# Side chains at a nanobody interface with a DUF3781 protein

The target was a DUF3781 domain-containing protein from Bacillota. Its modelled binding site spanned a helical face and the neighbouring strands and loops.

Target sequence: MSKQSVILELIRTHICYTPRVFQRINKKLAVNLSEVEIKDLVNHILIQPDEIKRCGKNYYIRSRKARIELTVNAGNYRLITASKYTEVDGF

Starting nanobody (VHH): QLQLVESGGGLVQAGGSMRLSCAASGTISLYSMGWHRQAPGKQRELVAKITLWLPEYDDSVKGRFTISRDNTKNTVYLQMNSLKVEDTAVYYCAAEDLSPDSPTYWGQGTQVTVSS

Folding the sequences together gives this model.
């Protein structure tokens, strides 16, 4: 197993949410998604992200398809935020 | 299976405006939605798409066309302004969810004809 595959599996199986994160994500992305929809969005991104980096205490997970970067605490796997990610592969 | 139905096409004079709608049979909130067009004798080409939040346009329509979505109505729109004869085509609505293996769902198309 690659190191990135192991890290992704840990994130997928342990990711957790605080109630505050859902409001933060809707604000950061300028959307109006339910908790279920945000969890589904996160799950879709975690199936096959384009990049996973660790920087300090956090993992940063990018999806070009979604145009989103997730920030996950590497110690407790708490979703911290989701941010707009505008690197476009083409049109 | 997601079904898409376009409406709003027709005949319009150059310089005019037209709004296309695409009604989906189900929830589109986690879908990337798009409009493609196919002119006679040409290949189908992407015109505009919108992820959850980011609209993107072909260079030929930038500044003239606007894609938008209303997830509460399961509908995506294409506002077309300053229409040109070269915009004449069948316009297709497309949907692809965020899964890596997602198929593309297509509507039946709506004809847009721009007369000089």
């Amino acid at each position: 197993m690659s190191k990135q595959s192991v890290i992704l599996e840990l994130i997928r199986t342990h990711i957790c949410y605080t109630p505050r994160v859902f409001q933060r994500i809707n604000k950061k992305l300028a959307v109006n998604l339910s908790e279920v929809e945000i969890k589904d969005l996160v799950n879709h991104i975690l199936i096959q992200p384009d990049e996973i980096k660790r920087c300090g205490k956090n993992y940063y997970i990018r999806s070009r398809k979604a145009r989103i970067e997730l920030t996950v605490n590497a110690g407790n796997y708490r979703l911290i935020t989701a941010s707009k990610y505008t690197e476009v592969d083409g049109f | 299976q997601l079904q898409l139905v376009e409406s709003g096409g027709g005949l319009v004079q150059a310089g005019g405006s037209m709004r296309l709608s695409c009604a989906a049979s189900g929830t589109i909130s986690l879908y990337s939605m798009g409009w493609h067009r196919q002119a006679p004798g040409k290949q189908r080409e992407l015109v505009a798409k919108i992820t959850l939040w980011l609209p993107e346009y072909d260079d030929s329509v930038k500044g003239r066309f606007t894609i938008s979505r209303d997830n509460t109505k399961n509908t995506v729109y294409l506002q077309m302004n300053s229409l040109k004869v070269e915009d004449t085509a069948v316009y297709y609505c497309a949907a692809e969810d965020l899964s890596p293996d997602s198929p593309t769902y297509w509507g039946q198309g709506t004809q847009v004809t721009v007369s000089s």

Numbering is sequential along each chain and follows no antibody scheme. The target's helical face presented E37, D40, L41, H44 and I47, with K65, A66 and R67 on a nearby stretch. Initially, the nanobody's CDR1 loop met the helix, CDR2 gathered mainly around target R67, and CDR3 reached both the helix and target K65.

All structures and binding effects here were computationally predicted, and none was measured in a laboratory. A script made each variant from the best design so far, called the parent. Replacements always refer to the nanobody.

## 1. L98K

L98K in CDR3 was inferior by the score. Leucine had rested against target H44, K65 and A66, whereas the lysine variant had no reliable pose. A positive charge beside target K65 may have been unfavorable.

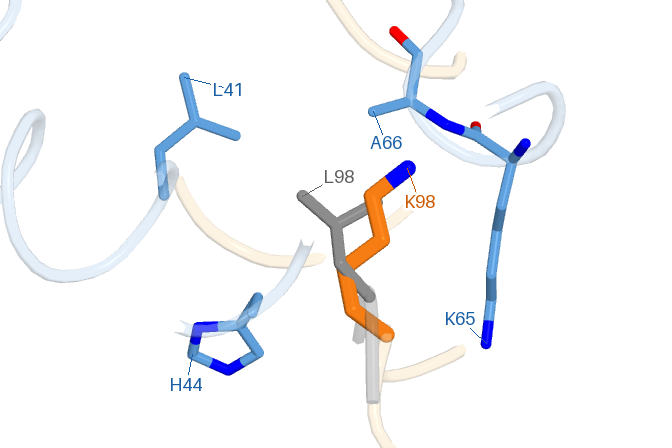
L98K overlaid on the parent's pose, with the old side chain gray, the new one orange, and target L41, H44, K65 and A66 blue. In every panel, a dashed line is a polar contact in that particular model; only those that persist from model to model count as bonds in the text.

## 2. L30V/Y57W/L98D/S102L

L30V/Y57W/L98D/S102L was predicted to be very damaging, and the complex became uncertain. It shortened CDR1's L30, which had touched target D40 and L41, and again charged position 98. Lost nonpolar packing was plausible, but the four effects could not be separated.

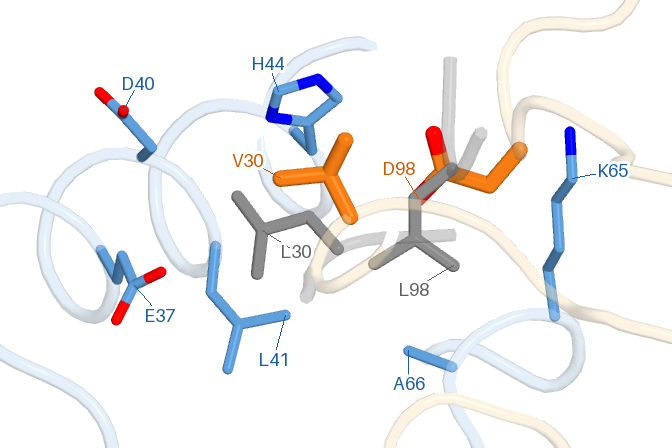
L98D and L30V overlaid on the parent's pose near target D40, L41, H44 and K65.

## 3. T51Y/E56W

The modelled interaction got weaker with T51Y/E56W in CDR2. T51 had leaned on target R67, and E56 had formed a salt bridge with it. The aromatic pair added bulk and removed that negative charge, and no dependable pose emerged.

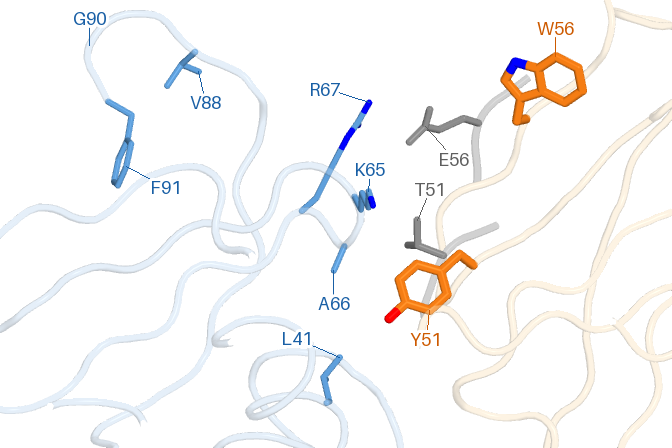
T51Y/E56W with target A66, R67 and F91.

## 4. W53R/Y57F

W53R/Y57F, also in CDR2, was predicted to be damaging. W53 had lain against target R67, K84 and T86 and hydrogen-bonded to the R67 backbone. Arginine probably suited these basic neighbours poorly, though its placement was uncertain.

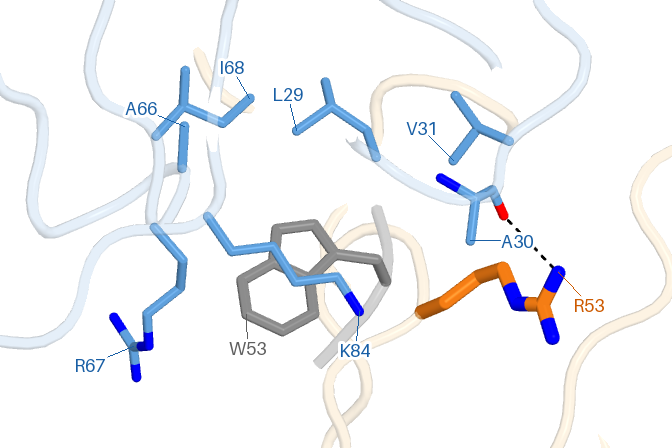
W53R with target A66, R67 and K84.

## 5. L98F

L98F was predicted to be tolerated, ranking about level with the starting design, which remained the parent. Phenylalanine kept the contacts with target K65 and A66 and traded H44 for L41, apparently an even exchange.

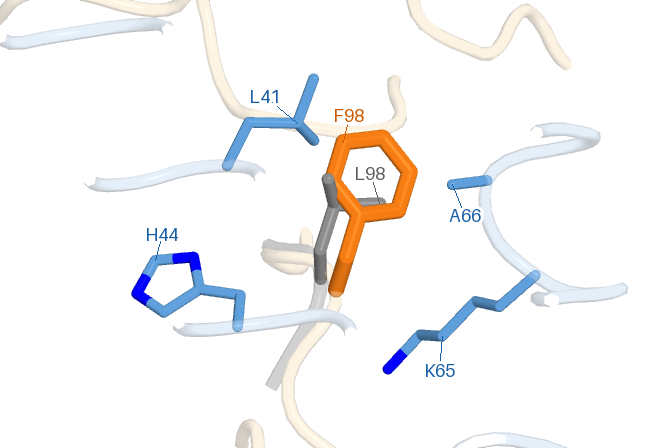
L98F with target L41, H44, K65 and A66.

## 6. S29L/L98F/S99I/D101G

S29L/L98F/S99I/D101G was far superior by the score and became the parent. In CDR1, position 29 exchanged a hydrogen bond to target E37 for packing against L33 and E37. In CDR3, S99 had offered a backbone hydrogen bond to target K65, while I99 lay across target H44, I47 and Q48. F98 again reached target L41, G101 only grazed K65, and the unchanged D97 gained a hydrogen bond to target H44.

Broader nonpolar coverage of the helix was a likely reason, although no single replacement could be credited.

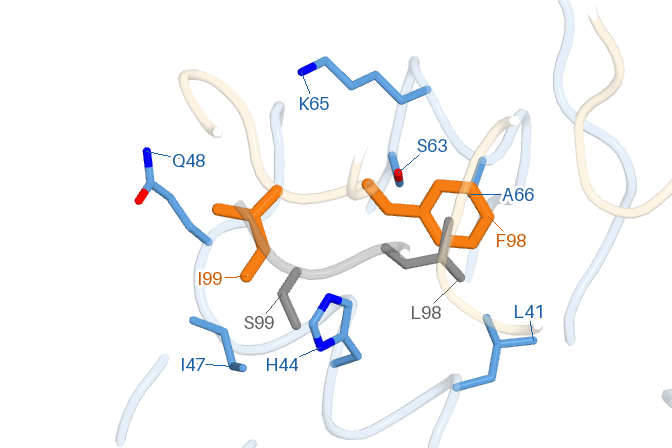
L98F and S99I with target L41, H44, I47 and Q48.

## 7. L29K

With L29K, the modelled interaction got much weaker. Lysine still touched target L33 and even formed a salt bridge with E37. However, binder L30 and D97 lost target H44, and I99 lost target Q48. The new charge pair apparently could not repay these losses.

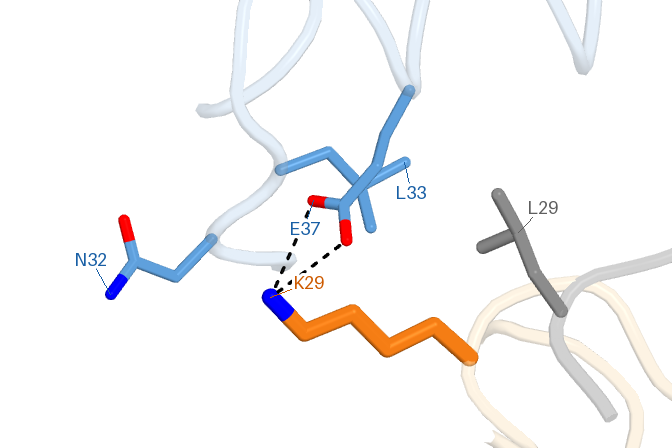
L29K with target N32, L33 and E37.

## 8. L30H/D97N

L30H/D97N was inferior by the score. H30 hydrogen-bonded to target D40 and H44 but gave up leucine's contact with L41, while N97 preserved the bond to target H44. This suggested that covering L41 mattered more than adding polar contacts.

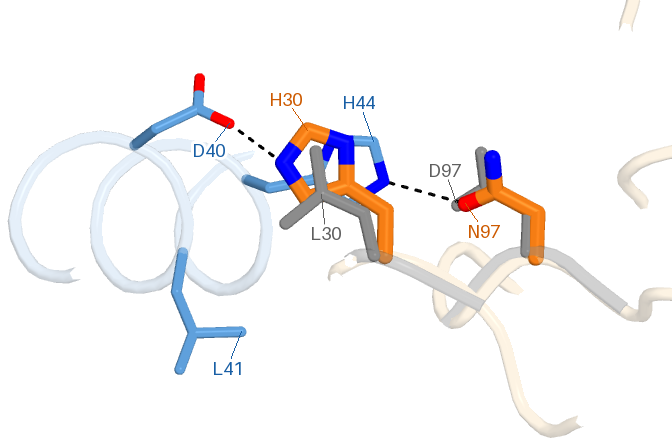
L30H/D97N with target D40, L41 and H44.

## 9. L29S/W53F/L54F/I99P

L29S/W53F/L54F/I99P was predicted to be severely damaging, leaving no trustworthy pose. It replaced two side chains that had covered the helix and two that had flanked target R67. Phenylalanine lacks tryptophan's hydrogen-bond donor and proline constrains the backbone, so several causes were possible.

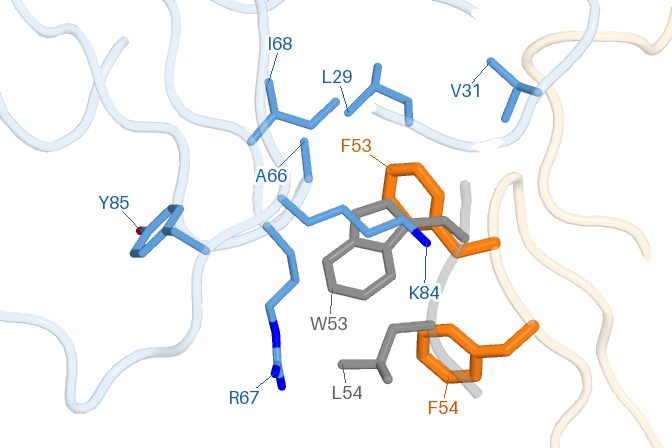
W53F and L54F with target R67, K84 and Y85.

## 10. S32T/L52G

S32T/L52G was far inferior by the score and could not be placed reliably. CDR1's S32 had only brushed target K65, but CDR2's L52 had packed against target L41. Glycine removed that side chain and may also have loosened the loop.

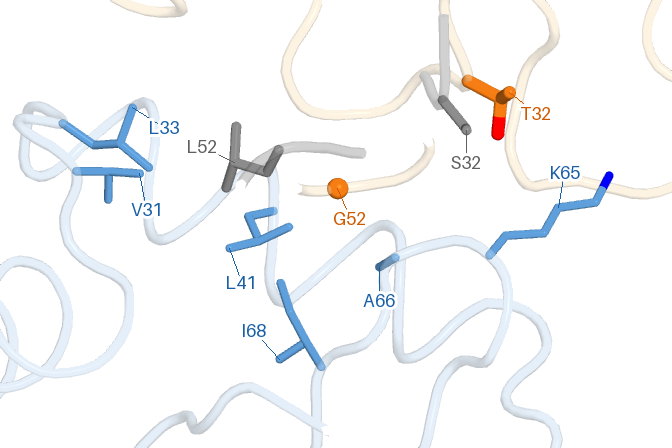
S32T/L52G with target V31, L41 and K65.

## 11. S32L/D97Q

The modelled interaction got stronger with S32L/D97Q, and both replacements were carried forward. L32, like serine, scarcely reached target K65. Q97 swapped aspartate's hydrogen bond to target H44 for packing against it, and made a backbone hydrogen bond to K65. Binder F98 also gained target H44, and S102 bonded to target K65. The contacts suggested a better-seated CDR3, though neither replacement was tested alone.

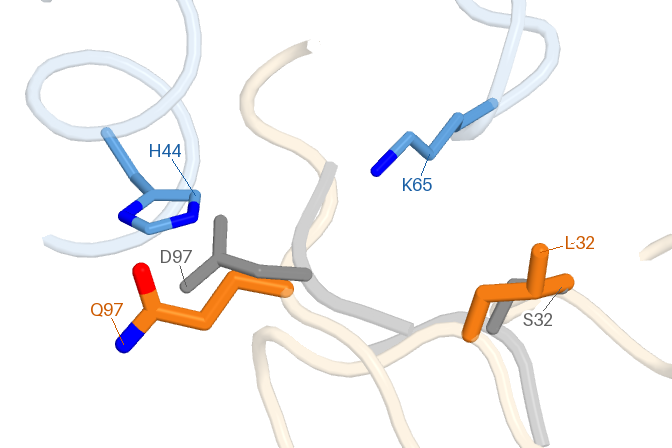
S32L/D97Q with target H44 and K65.

## 12. T51R/I99Q

T51R/I99Q was predicted to be highly damaging, with no convincing pose. T51 had touched target A66 and R67, where arginine risked crowding and repulsion. Glutamine put a polar group where I99 had covered target H44, I47 and Q48. Either could have contributed.

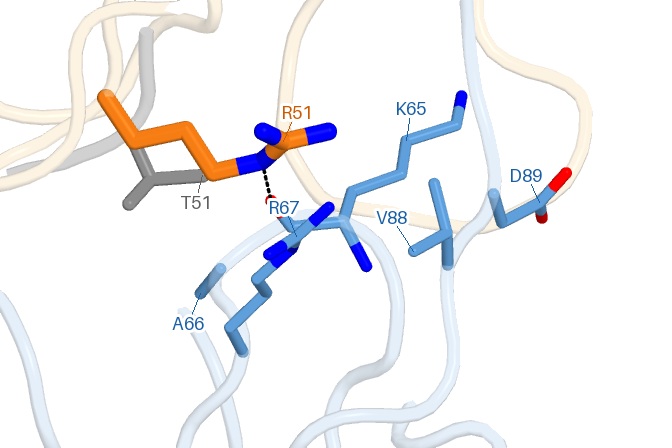
T51R with target K65, A66 and R67.

## 13. W53Q/S102G

W53Q/S102G made the modelled interaction much weaker. Tryptophan had bonded to the backbone of target A66 and R67 and rested against R67 and K84, while glutamine merely skimmed target A30 and V31. Hydrogen bonds from binder positions 97, 99 and 102 to target K65 also vanished, suggesting that both CDR2 and CDR3 had lost support.

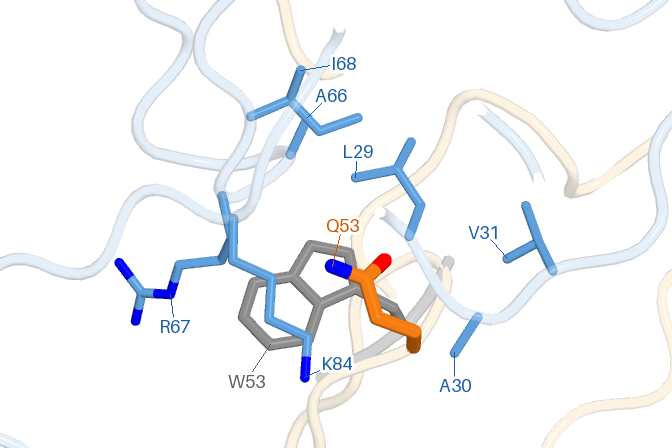
W53Q with target A30, V31, R67 and K84.

## 14. L29D/E56L/F98M/I99L

By the score, L29D/E56L/F98M/I99L was far inferior. D29 brought a negative charge near target E37, and L56 lost the salt bridge to target R67. M98 no longer reached target L41 or K65, and L99 retained only target H44. Both charge matching and packing appeared to suffer.

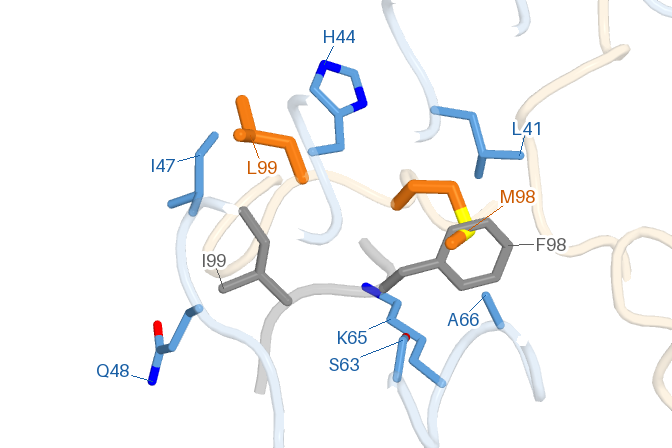
F98M and I99L with target L41, H44, I47 and K65.

## 15. L30K/E96Y

L30K/E96Y was predicted to be very damaging, and its pose was unresolved. L30 had covered target L41 and H44, while CDR3's E96 had formed a salt bridge with target K65. Charging the first position and neutralizing the second plausibly spoiled both matches.

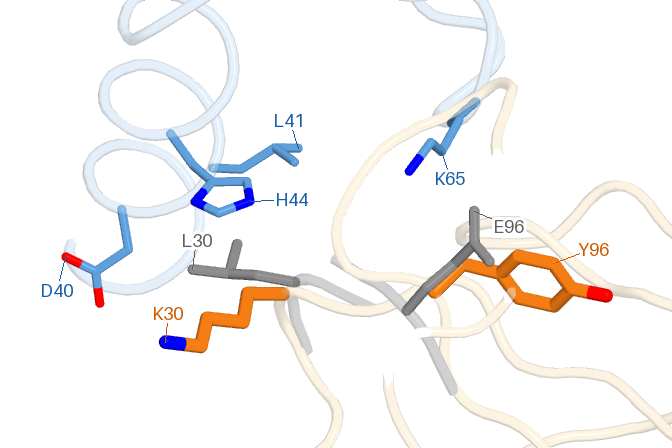
L30K/E96Y overlaid on the parent's pose near target L41, H44 and K65.

## 16. F98L

The reversal F98L left the modelled interaction much weaker. Leucine kept target K65 and A66 but lost L41 and H44, and binder Q97 also came away from H44. The two side chains had ranked alike in variant 5, so the ring's value seemed to depend on its neighbours: in this parent it spanned both helix residues.

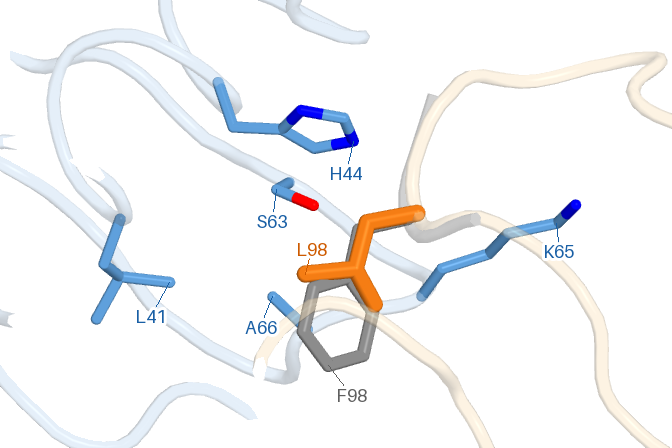
F98L with target L41, H44, K65 and A66.

## 17. F98T/I99N

F98T/I99N was far inferior by the score. T98 hydrogen-bonded to target H44 but lost L41, as did binder L52. N99 made only glancing contacts where isoleucine had packed. Small polar groups seemed poor substitutes for nonpolar bulk here.

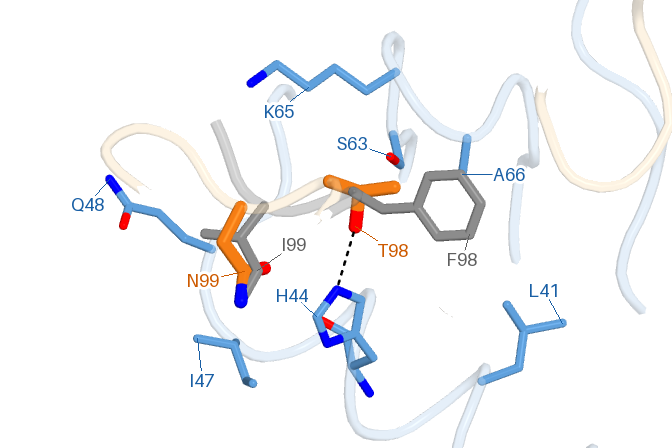
F98T/I99N with target L41, H44, I47 and Q48.

## 18. T51N

T51N was predicted to be advantageous and was kept. Threonine had rested against target A66 and R67. Asparagine retained the A66 contact and hydrogen-bonded to the backbone of K65 and A66, so its compact amide probably suited this exposed main chain. Binder L32 also settled against target K65, and P100 against target D50.

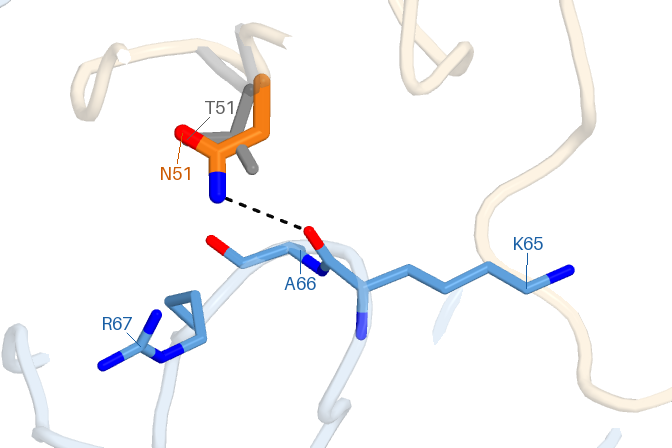
T51N with target K65, A66 and R67.

## What the predictions favored

Variant 18 was the best overall, far superior to the start by the score and with a confidently predicted interface. It carried S29L/S32L/T51N/D97Q/L98F/S99I/D101G.

Final sequence: QLQLVESGGGLVQAGGSMRLSCAASGTILLYLMGWHRQAPGKQRELVAKINLWLPEYDDSVKGRFTISRDNTKNTVYLQMNSLKVEDTAVYYCAAEQFIPGSPTYWGQGTQVTVSS

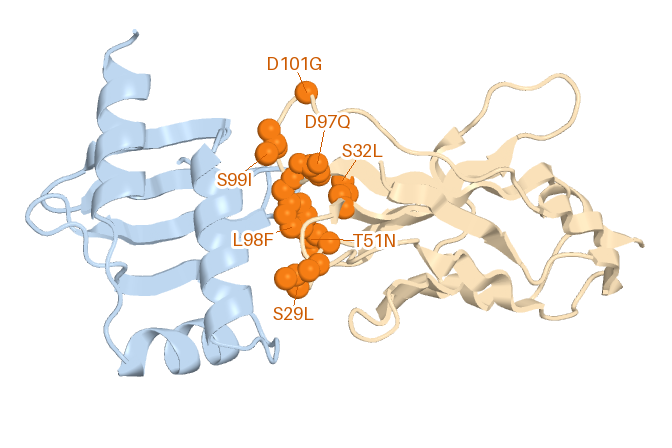
The final complex, with the target pale blue, the nanobody pale orange, and side chains differing from the start as orange spheres.

Against the target's helix, the predictions favored nonpolar binder side chains: L29 beside E37, L30 and L52 on L41, aromatic F98 across L41 and H44, and branched I99 over H44 and I47. Along target K65 to R67, they favored hydrogen bonds from binder N51, W53 and the CDR3 backbone, with acidic E56 and E96 pairing with target R67 and K65 respectively.

They disfavored charge at binder positions 29 and 98, and shrinking F98 once its neighbours were in place. Combined replacements also argued, less directly, against polar residues at 30 or 99, bulk at 51, and losing L52, W53 or either glutamate. An added hydrogen bond or salt bridge generally did not compensate for lost packing on the helix.